# Tuning a nanobody against a cutC homolog

The target is the copper homeostasis protein cutC homolog from Strongyloidea.

Target sequence: MGGRLEICIDSYESASNAVKGGADQLEVCSCVALGGLTPSIGLVRRLRASFPQMPLFAMLRPRGGNFIYTDEEVEVMLEDLRAFKAAGVTGFVFGALTLAGELDESVCAVLLRAAKPAPCTLHRAFDLIEDWSGALESAVKLGFKAILTRIARLDAVLKPPKTTVLVPQ

Starting nanobody, numbered sequentially along the chain: QVKLEESGGGLVQAGGSLRLSCAASGSLSSFVDMGWFRQAPGKEREFVADINMGDGGTYYADSVKGRFTIYRDNYKNTVYLQMNSLKPEDTAVYYCNALDVKEYKEYWGQGTQVTVSS

All structures and outcomes here are predicted by a model, not measured in experiments.

## 1. V101A

Problem: Our first template is the starting nanobody, whose CDR3 Val101 rests against the target's Leu78 and Val110. What does V101A do to the complex's strength?

Solution: It is predicted to weaken it greatly, leaving no reliable pose. Alanine probably covers too little of this hydrophobic patch in the starting arrangement.

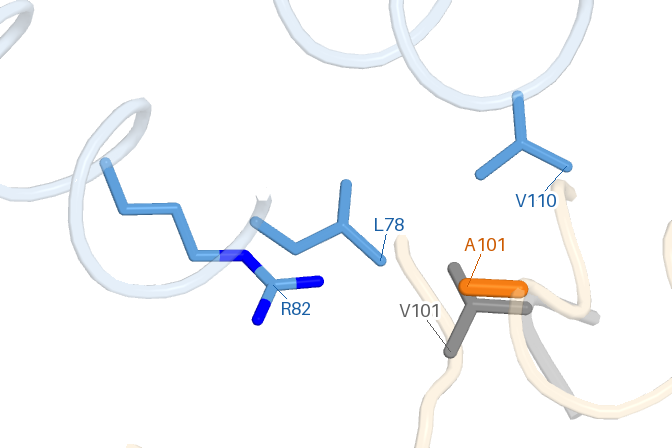
V101A near Leu78, Arg82 and Val110, with the old side chain gray, the new one orange and target residues blue. Throughout, dashed lines are the polar contacts of just the one model drawn; the discussion ignores those that don't recur across predictions.

## 2. Y104N

Problem: CDR3's Tyr104 hydrogen-bonds to target Asp71 and lies against Ser106, Val107 and Val110. How does Y104N change predicted affinity?

Solution: It falls sharply, and no convincing complex emerges. Asparagine can hydrogen-bond but is probably too short to span this site.

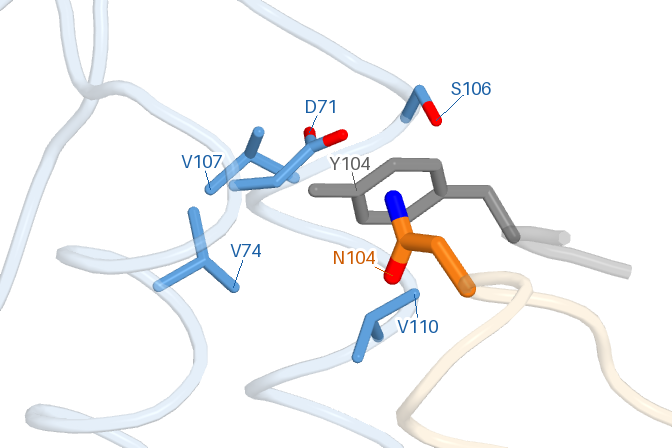
Y104N near target Asp71, Ser106, Val107 and Val110.

## 3. N97F

Problem: Asn97, in CDR3, hydrogen-bonds to target Arg113. How does N97F compare with the template?

Solution: It probably underperforms by a wide margin. The mutant cannot be placed confidently. Phenylalanine's side chain cannot keep that hydrogen bond, and its bulk may crowd the arginine.

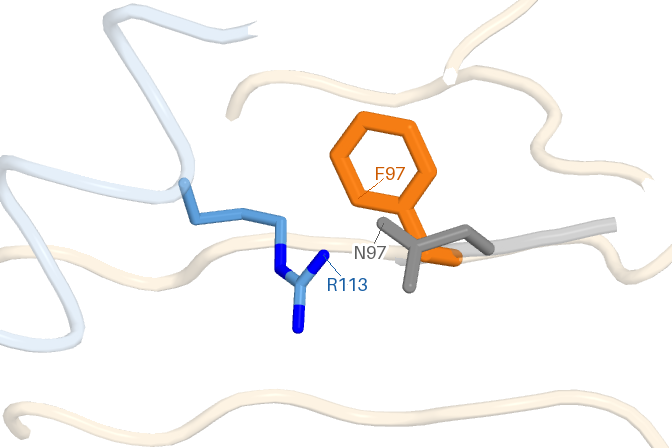
N97F beside target Arg113.

## 4. Y104R

Problem: Tyr104 reaches across target Ser106, Val107 and Val110 to hydrogen-bond with Asp71. Would ordering Y104R give me a better binder?

Solution: Yes, by prediction, and it becomes the template. Arg104 forms a salt bridge with Asp71 and keeps the other three contacts. Its long stem apparently replaces the ring's packing while its charged tip complements the acid.

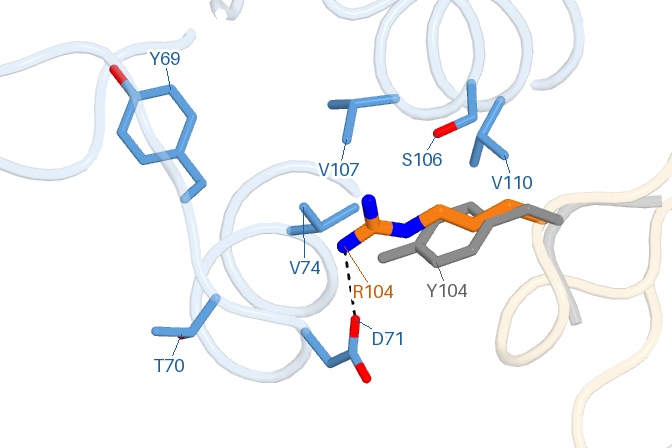
Y104R near target Asp71, Ser106, Val107 and Val110.

## 5. N52D

Problem: CDR2's Asn52 only grazes target Arg82. Does N52D favour or disfavour complex formation?

Solution: The model favours it, so N52D joins the template. Asp52 makes a salt bridge with Arg82, and the pose shifts. The nanobody's Val32 gains a backbone hydrogen bond to Arg82 and contacts with target Val110 and Arg113. Its Asp33 releases Arg82, and its Phe37 leaves Arg113 and Lys116. The new charge pair plausibly drives this rearrangement.

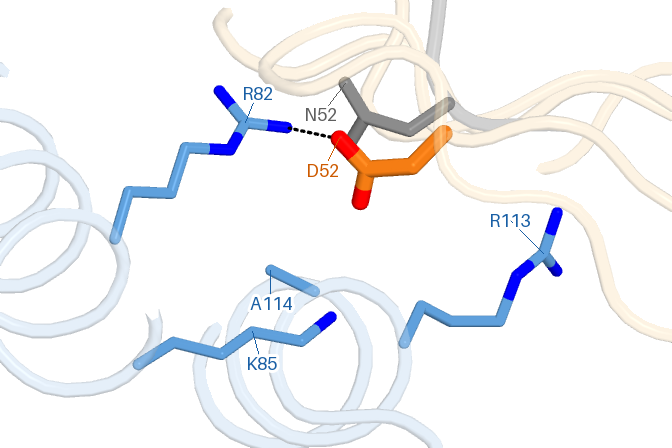
N52D near target Arg82, Lys85 and Arg113, with the old binder overlaid on the new pose.

## 6. R104Y

Problem: Arg104 pairs with target Asp71 and contacts Ser106, Val107 and Val110. With Asp52 in the nanobody, what does R104Y do to the complex's strength?

Solution: It weakens the modelled complex. Tyrosine touches the same residues but offers Asp71 only a hydrogen bond, suggesting that charge is arginine's advantage.

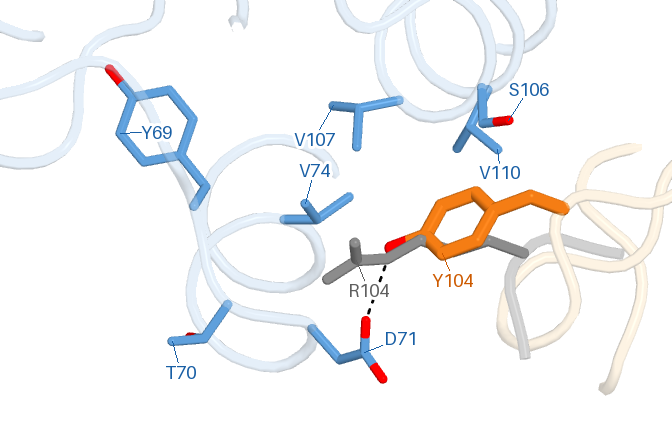
R104Y near target Asp71, Ser106, Val107 and Val110.

## 7. D33E+K102D

Problem: CDR1's Asp33 now forms salt bridges with target Arg113 and Lys116, and CDR3's Lys102 pairs with target Glu75. How does D33E+K102D change predicted affinity?

Solution: It drops steeply, with no dependable pose. Asp102 may repel Glu75, or the longer Glu33 may fit poorly. This mutant cannot separate the two effects.

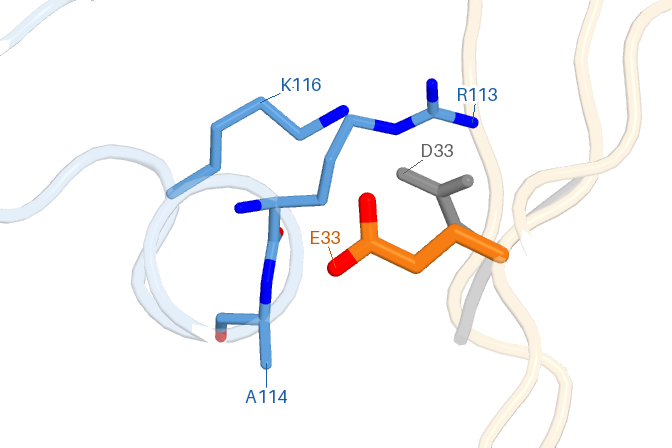
D33E near target Arg113, Ala114 and Lys116, with the mutant overlaid on the template's pose.

## 8. D52P

Problem: The nanobody's Asp52 holds a salt bridge with target Arg82. How does D52P measure up to the template?

Solution: It probably does far worse. Pro52 makes no lasting target contact, and the pose shifts. The nanobody's Val32 loses its new contacts, its Asp33 returns to Arg82, and framework Phe37 and Phe47 meet target Arg113 and Lys116. Losing the charge is a likely cause, though proline may also strain CDR2.

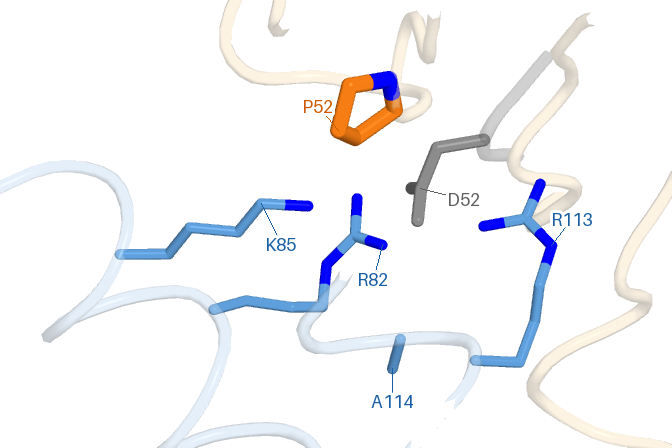
D52P near target Arg82, Lys85 and Arg113.

## 9. G54E+L99W

Problem: CDR2's Gly54 brushes target Arg82, while CDR3's Leu99 sits against target Ala109, Val110 and Arg113. Would ordering G54E+L99W give me a better binder?

Solution: No, a much worse one is expected, and the model finds no trustworthy pose. Tryptophan may be too large against this helix, or CDR2 may need glycine's flexibility. Either mutation could be responsible.

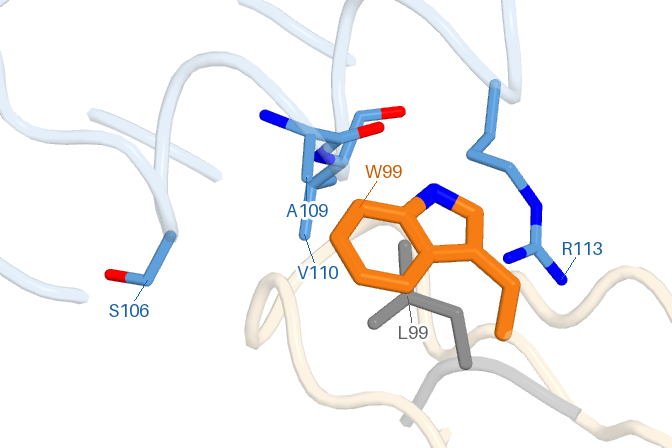
L99W near target Ala109, Val110 and Arg113, with the mutant overlaid on the template's pose.

## 10. D52S

Problem: Asp52 pairs its negative charge with target Arg82. Does D52S favour or disfavour complex formation?

Solution: Formation is predicted to be strongly disfavoured. Ser52 hardly reaches Arg82. As the pose shifts, the nanobody's Val32 again loses its contacts, while its Phe37 meets target Arg113 and its Phe47 meets Lys116 and Pro117. Asparagine, proline and serine all trail aspartate, pointing to charge as the key.

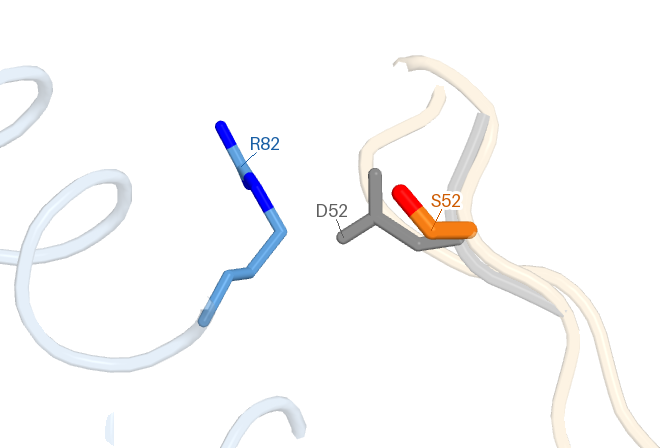
D52S beside target Arg82, with the old binder overlaid on the new pose.

## 11. D33L+V101A

Problem: The nanobody's Asp33 bridges target Arg113 and Lys116, and its Val101 now leans only on target Leu78. What does D33L+V101A do to the complex's strength?

Solution: It is predicted to strengthen it, and both mutations enter the template. Leu33 settles against target Ala114, while Ala101 barely reaches Leu78. In the shifted pose, the nanobody's Val32 trades its earlier contacts for packing against Arg82, and its Phe37 and Phe47 meet Arg113 and Lys116.

V101A alone badly hurt the starting design, so its effect seems to depend on context. Hydrophobic packing by Leu33 may outweigh the lost salt bridges, but neither mutation can be credited alone.

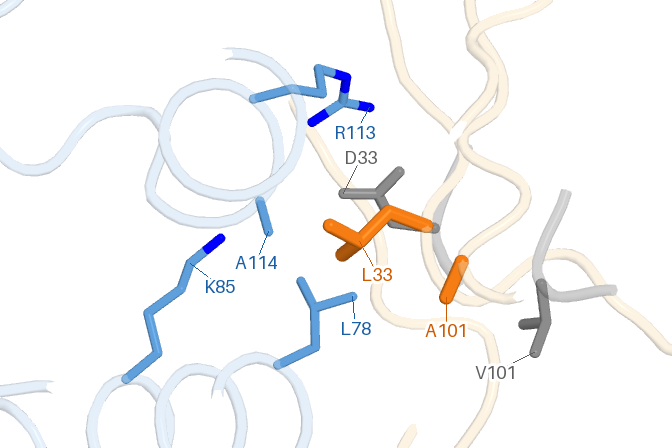
D33L+V101A near target Leu78, Lys85, Arg113 and Ala114, with the old binder overlaid on the new pose.

## 12. Y59N

Problem: CDR2's Tyr59 lies against target Lys85. How does Y59N change predicted affinity?

Solution: It falls. Asn59 still touches Lys85 and adds target Pro117, so the contacts alone do not explain the loss. A broad ring may simply cover the lysine's stem better.

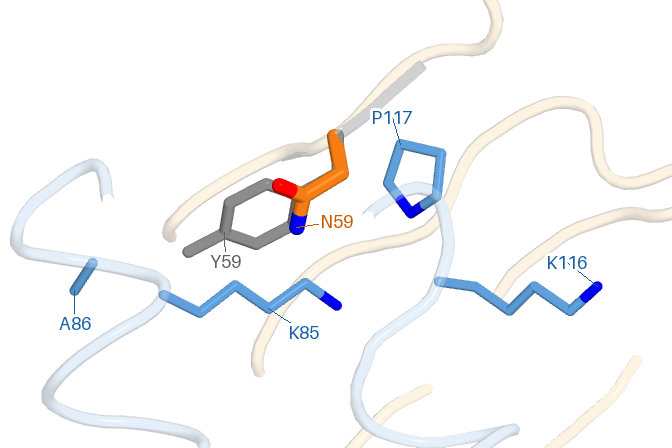
Y59N near target Lys85, Ala86, Lys116 and Pro117.

## 13. R104K

Problem: Arg104 now contacts target Val74 and Val110 alongside its salt bridge with Asp71. How does R104K compare with the template?

Solution: It probably matches it, and the template keeps arginine. Lys104 touches Asp71 and Val74, leaves Val110 and moves its salt bridge to target Glu75. Either long, positive side chain seems to suit this acidic patch.

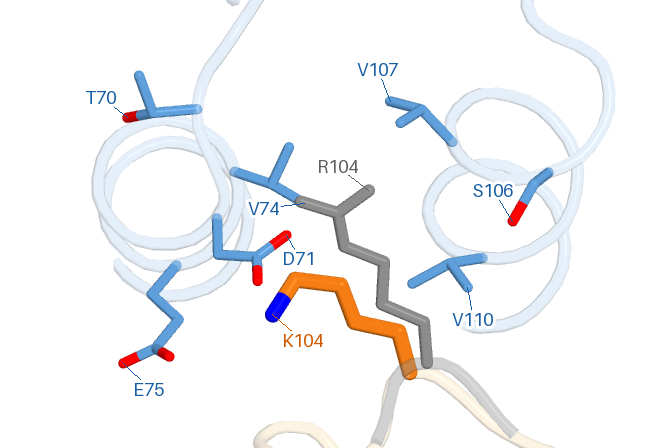
R104K near target Asp71, Val74, Glu75 and Val110.

## 14. D50Y

Problem: CDR2's Asp50 forms a salt bridge with target Arg113. Would ordering D50Y give me a better binder?

Solution: No, it is predicted to be far worse, with no credible pose. Tyrosine removes a countercharge for Arg113 and probably crowds the site.

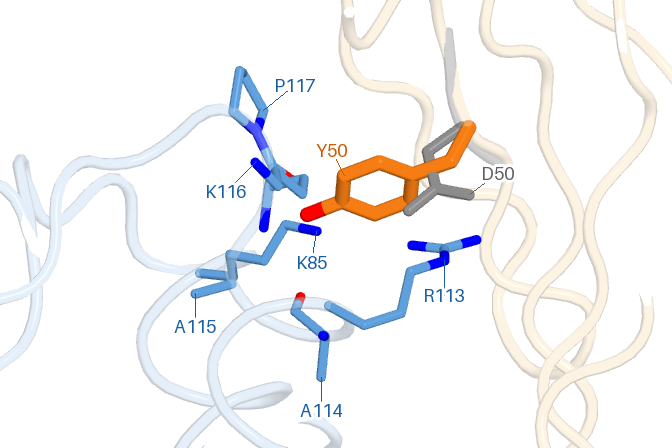
D50Y near target Lys85, Arg113 and Lys116, with the mutant overlaid on the template's pose.

## 15. M34Y+E106Q

Problem: CDR1's Met34 skims target Arg113, while CDR3's Glu106 presses against it and forms a salt bridge. Does M34Y+E106Q favour or disfavour complex formation?

Solution: The model disfavours it. Tyr34 remains marginal, and Gln106 keeps the packing without the salt bridge. The nanobody's Phe31 gains target Leu78 and Arg82, while its Val32 leaves Arg82. The missing charge is a plausible cause, though M34Y may contribute.

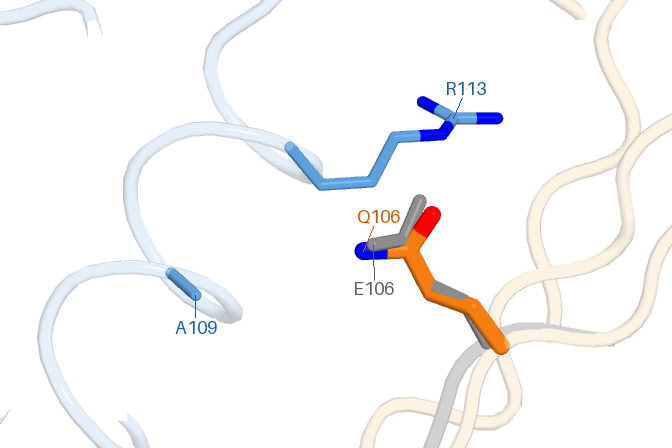
E106Q near target Ala109 and Arg113.

## What this target wants

The best design is D33L+N52D+V101A+Y104R, with a confidently modelled interface and a predicted result far better than the start.

Final sequence: QVKLEESGGGLVQAGGSLRLSCAASGSLSSFVLMGWFRQAPGKEREFVADIDMGDGGTYYADSVKGRFTIYRDNYKNTVYLQMNSLKPEDTAVYYCNALDAKERKEYWGQGTQVTVSS

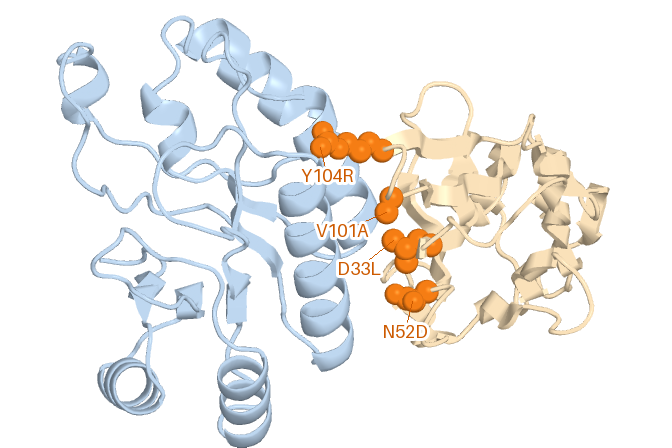
The final complex, with the target pale blue, the binder pale orange and side chains changed from the start as orange spheres.

The predictions favour matching charges on the target's helices. Target Arg113 is the hub, served by the nanobody's acidic Asp50 and Glu106 and its small, polar Asn97. Target Arg82 wants aspartate at nanobody position 52, and the Asp71/Glu75 patch wants arginine or lysine at 104.

Around those pairs, the modelled interface relies on nonpolar packing. The nanobody's Leu99 covers target Val110, Arg113 and Ala114, and its Leu33, introduced together with Ala101, also meets Ala114. Its aromatic Phe37, Phe47 and Tyr59 rest on target Arg113, Lys116/Pro117 and Lys85, respectively.

The predictions argue against aromatic rings at nanobody positions 50 and 97, neutral residues at 52 and 104, and shrinking Tyr59. They also discourage D33E+K102D, G54E+L99W and M34Y+E106Q as pairs, and Ala101 alone in the starting design.